# Substitutions in a nanobody designed against a bacterial DUF2255 family protein

The target, a bacterial DUF2255 family protein: MEVVELHTQDEKGETVTTRLWIVDDEGYQYLRVGADGSGWFSRLQANGSFEMTRDGVTARYETVLRRDKSDRINDLMQVKYTWGDSLIGTLVGSREKSIPIELHPLS

The starting nanobody, numbered sequentially rather than by an antibody scheme: QVQLQESGGGLVQAGGSLRLSCAVSGISISNYYMYWYRQAPGKQRELVAIITNFGRRIYADSAKGRFTISRDNTKNTVYLQMDNLKPEDTAVYYCNADTVYSNYWGQGTQVTVSS

Predicted structure:
């Protein structure tokens, strides 16, 4: 199961690492955030950008919310992680509002 | 009450320009991703442009090179400058504000481009 590491900074500037699922679509990388909000997304909005480690490679990204791609990205996540994301968590309210986060590389 | 009010639409000849505005009240747009969408008759609504709360601009292929999204947080307003307009740009244009936690839509402004 592919899991990426997000490296964000808290209000004291200390790094907080969060492990997340990831999918690729149309040349972009996508994460998901629940409607209740996630600590990592709040830190991302405060920081403006973040580092992500994928397959041992670390790069810096900005994000764009892609609520318009919610059905597409949630389907891709379910296909990729079906056994990990199936009956327990998929239909709880937080998942019904999972919003794609499109990653845009910074130099 | 949150309101997004689009303006600046109208009838224009092909090759012309329009500047759309989205005036927002009831919230500060400073923390919002701001979007323009459009919907032509008989078609699904499609993304046109995005401006993040940090100022990164993203465009649909149909808009690249012709449209420019911008924001003025002091006026709580988002703009879409549309240049070199084509008949296929004819649509109702909608402003949208999104933070994950809240999502607001305007009522739309009509843009009609005659050939």
């Amino acid at each position: 199961m592919e899991v990426v590491e997000l490296h964000t900074q808290d209000e004291k500037g200390e790094t907080v690492t969060t492990r997340l699922w990831i999918v690729d679509d149309e040349g972009y990388q996508y994460l998901r955030v629940g409607a209740d909000g996630s600590g990592w997304f709040s830190r991302l909005q405060a920081n403006g950008s973040f580092e992500m480690t994928r397959d041992g490679v670390t790069a810096r990204y900005e994000t764009v919310l892609r609520r318009d791609k919610s059905d597409r990205i949630n389907d891709l996540m379910q296909v990729k992680y079906t056994w990990g994301d199936s009956l327990i968590g998929t239909l709880v309210g937080s998942r019904e509002k999972s919003i794609p986060i499109e990653l845009h590389p910074l130099s | 009450q949150v309101q997004l009010q689009e303006s600046g639409g109208g009838l224009v000849q092909a090759g012309g320009s329009l500047r759309l505005s989205c005036a927002v009240s009831g919230i500060s747009i400073s923390n919002y991703y701001m979007y323009w969408y459009r919907q032509a008759p008989g078609k699904q609504r499609e993304l046109v442009a995005i401006i993040t709360n940090f100022g990164r601009r993203i465009y649909a292929d149909s808009a690249k090179g012709r449209f420019t999204i911008s924001r003025d947080n002091t006026k709580n307003t988002v703009y879409l400058q549309m240049d070199n307009l084509k008949p296929e740009d004819t649509a109702v244009y909608y402003c949208n504000a999104d933070t994950v936690y809240s999502n607001y839509w305007g009522q739309g402004t009509q843009v009609t481009v005659s050939s």

Every structure and outcome described here is a model prediction, not an experimental result.

## 1. Positions 50 and 58

The first mutant changes the binder's isoleucine 50 to tyrosine and isoleucine 58 to leucine, both in CDR2. Both isoleucines rest against target Val64, and Ile58 also meets His104. With these substitutions, the binder likely ranks far below the starting design, which remains the incumbent. No reliable pose emerges; tyrosine may be too bulky beside Val64, although leucine could share the blame.

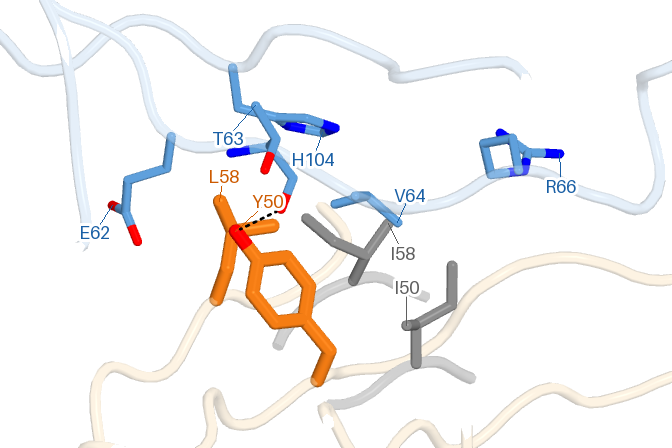
Isoleucine 50 to tyrosine and isoleucine 58 to leucine near target Val64 and His104, with old side chains gray, new ones orange and target residues blue. Throughout, dashed lines are the polar contacts of just the one model drawn; a bond that most other predictions lack is treated as absent in the text.

## 2. Positions 98 and 100

In CDR3, aspartate 98 goes to tryptophan and valine 100 to glutamine. Asp98 touches target Leu65 and forms a salt bridge with Arg67. Val100 nestles among target Val33, Phe41, Leu65 and Ile99, its backbone hydrogen-bonded to Arg67. The predicted verdict is strongly detrimental. The model cannot place this mutant confidently, plausibly because it removes a charge pair and offers a polar amide to a hydrophobic pocket.

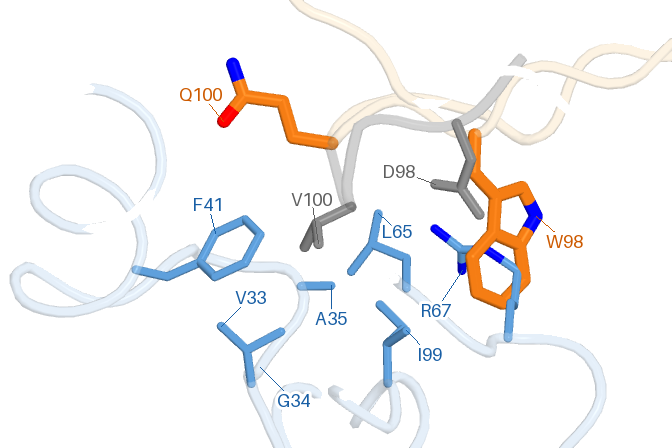
Aspartate 98 to tryptophan and valine 100 to glutamine, laid onto the incumbent's pose near target Phe41, Leu65 and Arg67.

## 3. Positions 56 and 99

This mutant changes arginine 56 to lysine and threonine 99 to asparagine. Arg56 lies against target Glu62 and His104, salt-bridging the first and hydrogen-bonding the second; Thr99 only grazes target Phe41, Gln45 and Leu65. Per the model, binding moves upward, and the mutant becomes the incumbent. Lys56 keeps the packing and salt bridge without the hydrogen bond, while Asn99 stays peripheral. The charge pair appears to suffice, but the contacts do not explain the gain.

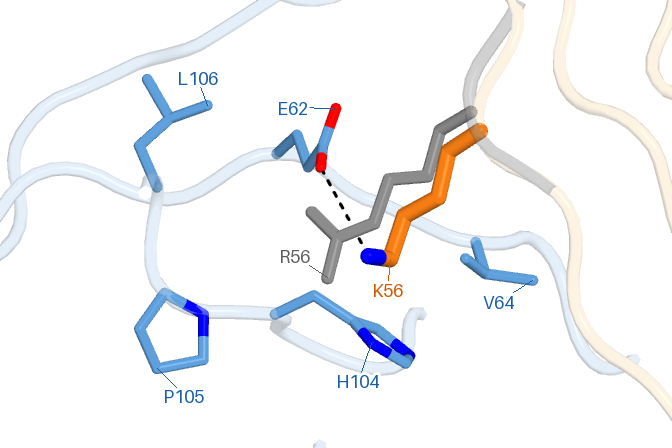
Arginine 56 to lysine beside target Glu62 and His104.

## 4. Positions 54 and 56

Phenylalanine 54, which rests on target Gly48, goes to leucine, and lysine 56, the partner of target Glu62 and His104, goes to valine. Given these substitutions, the binder is predicted to bind much worse. Leu54 still reaches Gly48, but Val56 merely touches Glu62, losing both the salt bridge and His104. A short, neutral side chain probably serves this acidic site poorly.

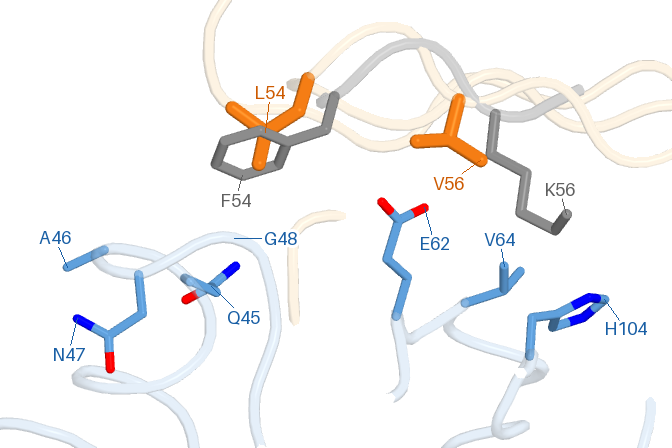
Phenylalanine 54 to leucine and lysine 56 to valine near target Gly48, Glu62 and His104.

## 5. Positions 53 and 56

Asparagine 53, which brushes target Gln45, goes to isoleucine, and lysine 56, paired with target Glu62, goes to asparagine. The mutant is predicted to bind far less strongly than the incumbent. Ile53 remains marginal, while Asn56 hydrogen-bonds to Glu62 but misses His104. A neutral hydrogen bond seems a poor replacement for lysine's charge and reach.

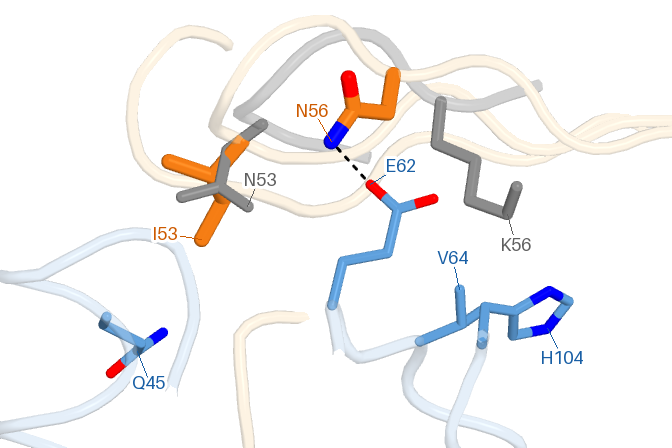
Asparagine 53 to isoleucine and lysine 56 to asparagine near target Gln45 and Glu62.

## 6. Positions 31 and 58

Asparagine 31 in CDR1 goes to threonine, and isoleucine 58 to valine. Asn31 skims target Gln45, while Ile58 sits against target Val64 and His104. With this pair, the binder likely ranks above the incumbent, which it replaces. Thr31 still skims Gln45, and Val58 touches its partners more lightly. The smaller branched residue may ease the fit, though no new contact accounts for the improvement.

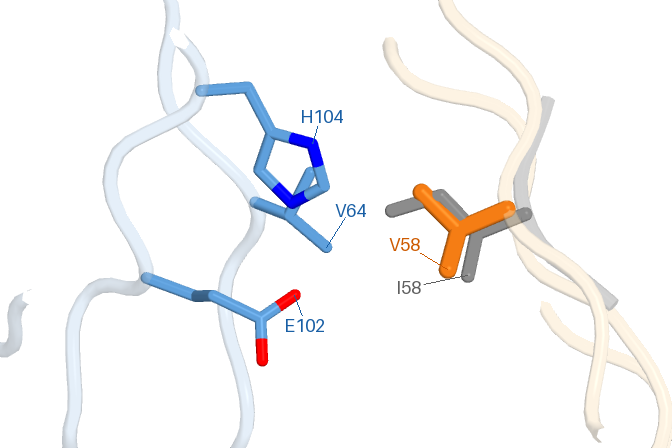
Isoleucine 58 to valine beside target Val64 and His104.

## 7. Positions 57 and 100

Arginine 57, which has no lasting target contact, goes to lysine, and valine 100, in the pocket by target Phe41, goes to isoleucine. The computed verdict is inconsequential, so neither is carried forward. Lys57 is likewise unengaged, and Ile100 reproduces valine's contacts. The pocket apparently accepts an extra methyl group without obvious benefit.

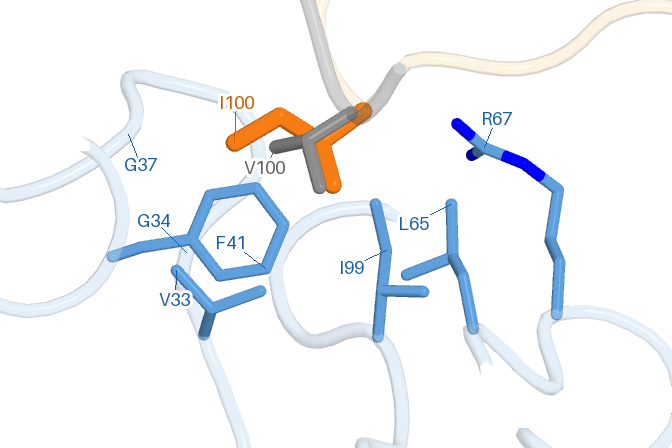
Valine 100 to isoleucine among target Val33, Phe41, Leu65 and Ile99.

## 8. Positions 98 and 103

Aspartate 98 goes to asparagine and asparagine 103 to isoleucine. Both original residues meet target Arg67, the aspartate through its salt bridge. Modelled binding moves sharply downward. Asn98 and the backbone of binder Asn99 hydrogen-bond to Arg67, but Ile103 scarcely reaches it, and binder Tyr101 loses target Asp36 and Ser42. Since asparagine nearly matches aspartate in shape, the missing charge is a likely contributor.

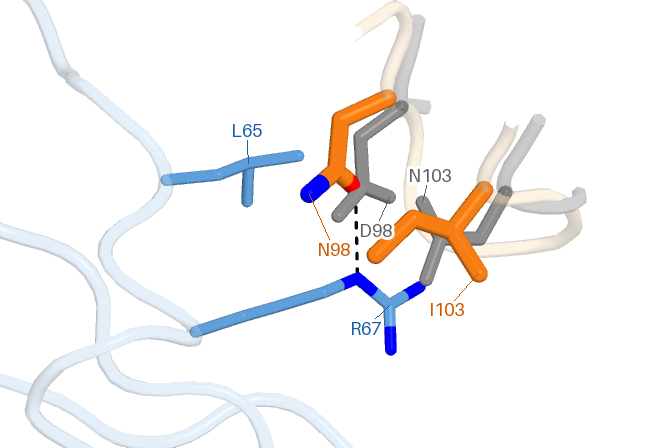
Aspartate 98 to asparagine and asparagine 103 to isoleucine near target Leu65 and Arg67.

## 9. Positions 52, 54 and 98

This mutant changes threonine 52 to leucine, phenylalanine 54 to tyrosine and aspartate 98 to leucine. Thr52 grazes target Thr63 and Val64, Phe54 now covers target Gln45, Asn47 and Gly48, and Asp98 holds target Arg67. So altered, the binder is expected to bind far worse. No dependable pose is found; the lost acid and the added CDR2 bulk are both possible causes.

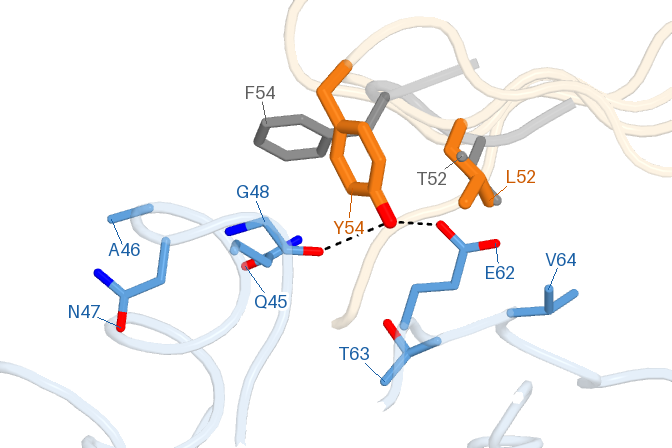
Threonine 52 to leucine and phenylalanine 54 to tyrosine near target Asn47, Gly48, Thr63 and Val64.

## 10. Positions 33, 52 and 100

Tyrosine 33 goes to serine, threonine 52 to phenylalanine and valine 100 to phenylalanine. Tyr33 hydrogen-bonds to target Gln45 and Thr63 and lies against Val64 and Leu65; Thr52 lightly meets target Thr63 and Val64; Val100 occupies the pocket. Predicted binding is much weaker than the incumbent's.

Ser33 disengages, Phe52 presses on Thr63 and Val64, and Phe100 extends to target Asp36 and Gly37. Meanwhile binder Phe54, Lys56 and Asp98 lose target Gly48, His104 and Leu65, respectively. The new rings may gain local contact by displacing their neighbours.

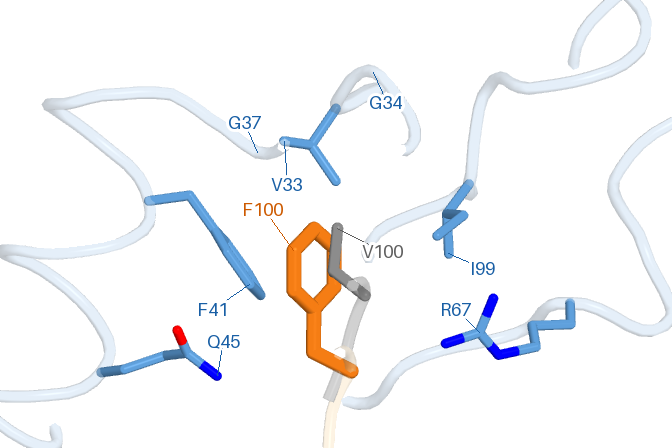
Valine 100 to phenylalanine among target Val33, Gly37, Phe41 and Ile99.

## 11. Positions 33, 100 and 102

Tyrosine 33 goes to threonine, valine 100 to isoleucine and serine 102 to glycine. Tyr33 spans target Gln45 and Thr63 through Leu65, Val100 sits in the pocket, and Ser102 has no steady partner. With all three, the binder likely outranks the incumbent and succeeds it.

Thr33 only brushes Leu65, Ile100 keeps valine's contacts, and Gly102 remains free. Binder Ile50 gains target Arg66, while binder Tyr101 loses target Asp36. Tyrosine's hydrogen bonds thus appear dispensable. Since Ile100 brought no gain in mutant 7, a smaller residue 33 or a more flexible CDR3 may help, but neither is isolated.

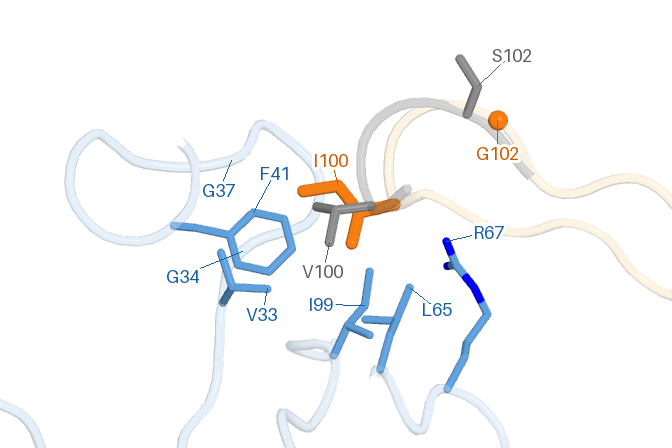
Valine 100 to isoleucine and serine 102 to glycine, with target Val33, Phe41, Leu65 and Arg67.

## 12. Positions 52 and 54

Threonine 52, now against target Val64, goes to tyrosine, and phenylalanine 54, over target Gln45, Asn47 and Gly48, goes to leucine. The model's verdict is severely detrimental, and it yields no trustworthy pose. Each enlargement of residue 52 has accompanied a large drop, suggesting limited room, although Leu54 also features in the unfavorable mutant 4.

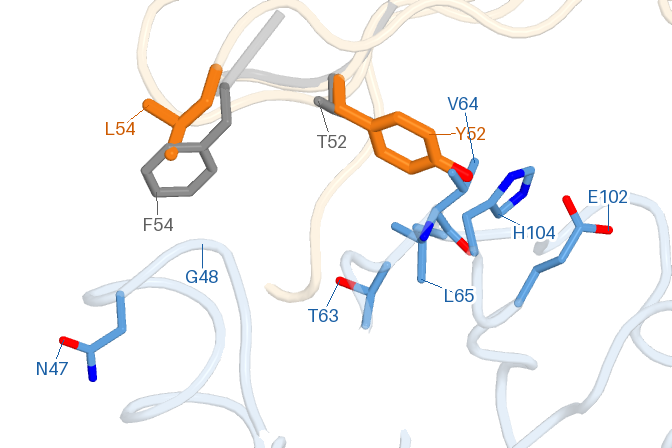
Threonine 52 to tyrosine and phenylalanine 54 to leucine, laid onto the incumbent's pose near target Asn47, Gly48 and Val64.

## 13. Positions 98, 100 and 103

Aspartate 98 goes to serine, isoleucine 100 to alanine and asparagine 103 to phenylalanine. All three original residues engage target Arg67, and Ile100 also fills the pocket. Per the model, binding falls steeply. Ser98 and the backbone of binder Asn99 hydrogen-bond to Arg67, and Phe103 lies against it, but Ala100 retains only Phe41 and binder Tyr101 leaves target Gly37. An underfilled pocket probably compounds the lost salt bridge.

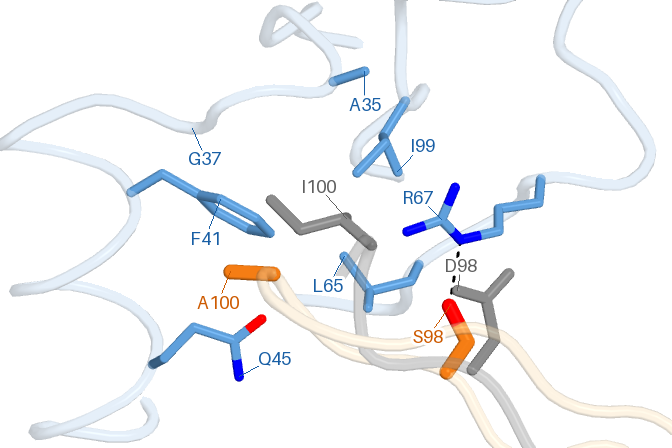
Aspartate 98 to serine and isoleucine 100 to alanine near target Phe41, Leu65 and Arg67.

## 14. Positions 56 and 103

Lysine 56, at target Glu62 and His104, returns to arginine, and asparagine 103, against target Arg67, goes to serine. Given this pair, the binder is predicted to bind worse. Arg56 keeps the salt bridge and adds a hydrogen bond to the backbone of target Pro105, but Ser103 hardly reaches Arg67 and binder Phe54 loses target Asn47. The retained charge may explain why the decline is milder than with neutral residues at 56.

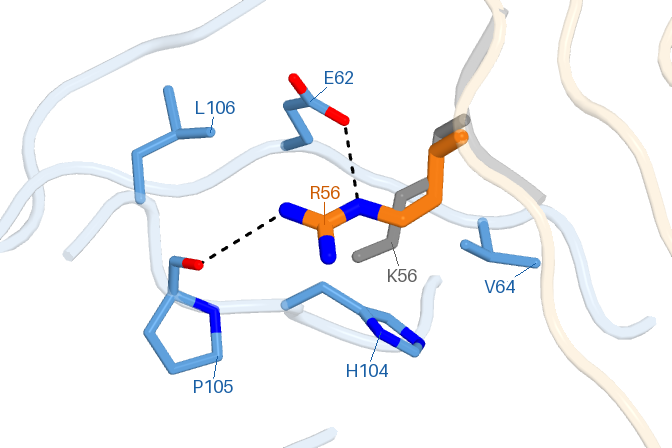
Lysine 56 to arginine near target Glu62, His104 and Pro105.

## 15. Positions 54, 56 and 100

This mutant changes phenylalanine 54 to valine, lysine 56 to arginine and isoleucine 100 to valine. These residues respectively cover target Gln45, Asn47 and Gly48, pair with Glu62, and fill the pocket. The mutant is expected to bind less strongly than the incumbent. Arg56 preserves lysine's contacts and Val100 exchanges target Val33 for Ala35, but Val54 abandons its patch and only grazes Glu62. Losing the ring's coverage is a plausible cause.

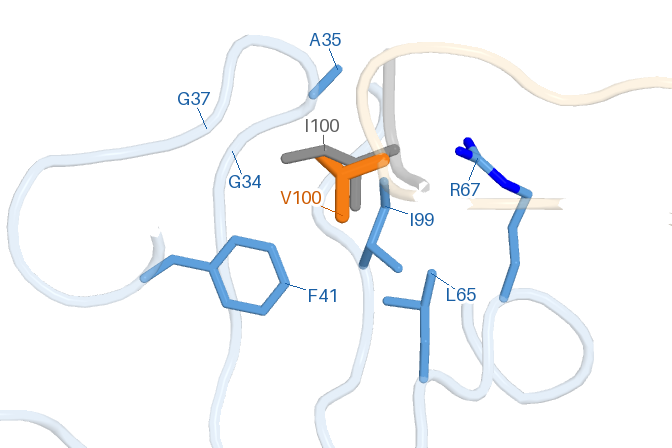
Isoleucine 100 to valine near target Ala35, Phe41, Leu65 and Ile99.

## 16. Positions 50 and 56

Isoleucine 50, against target Val64 and Arg66, goes to leucine, and lysine 56, salt-bridged to target Glu62, goes to methionine. With these substitutions, the binder likely ranks far below the incumbent. Met56 touches Glu62 and His104 but has no charge, suggesting that length alone is insufficient. Leu50 loses Arg66, and binder Thr52 and Val58 slip off Val64, so altered packing may also contribute.

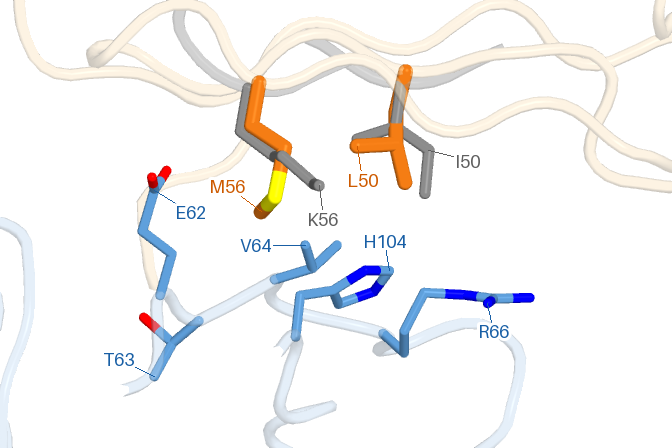
Isoleucine 50 to leucine and lysine 56 to methionine near target Glu62, Val64, Arg66 and His104.

## The resulting design

Mutant 11 is the best design, with a confidently modelled interface and a predicted ranking far above the start. It carries Thr31, Thr33, Lys56, Val58, Asn99, Ile100 and Gly102.

Its sequence: QVQLQESGGGLVQAGGSLRLSCAVSGISISTYTMYWYRQAPGKQRELVAIITNFGKRVYADSAKGRFTISRDNTKNTVYLQMDNLKPEDTAVYYCNADNIYGNYWGQGTQVTVSS

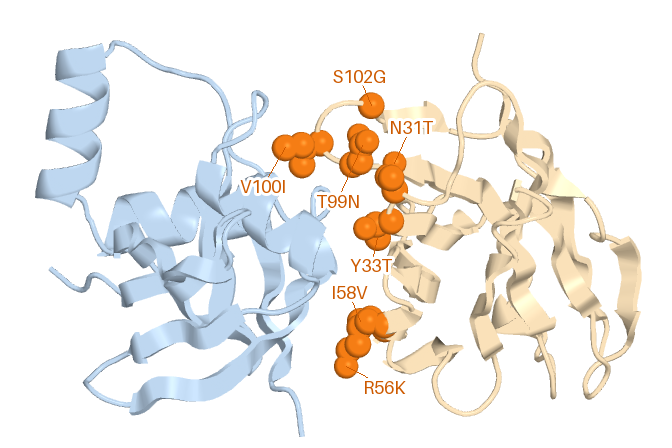
The final complex, with the target pale blue, the binder pale orange and side chains that differ from the start as orange spheres.

## What the target asks of a binder

The predictions favor two charge pairs: binder Lys56 with target Glu62, and binder Asp98 with target Arg67. Every mutant neutralizing either ranks far lower, though always alongside other substitutions. Designs with lysine at 56 also fare better than their arginine-bearing comparators.

They further favor isoleucine or valine at binder position 100, filling the pocket of target Val33, Phe41, Leu65 and Ile99. Compact, beta-branched Ile50, Thr52 and Val58 suit target Val64, while Phe54 covers target Gln45, Asn47 and Gly48, and Asn103 supports target Arg67. Binder Tyr35, Tyr37 and Tyr101, which meet the target's Leu65 backbone, Asp68 and Gly37, remain untested.

On this evidence, a design should avoid neutral residues at 56 and 98, added bulk at 50 and 52, and polar, tiny or aromatic side chains at 100. Extra contacts appear to count for less than preserving charge and fit.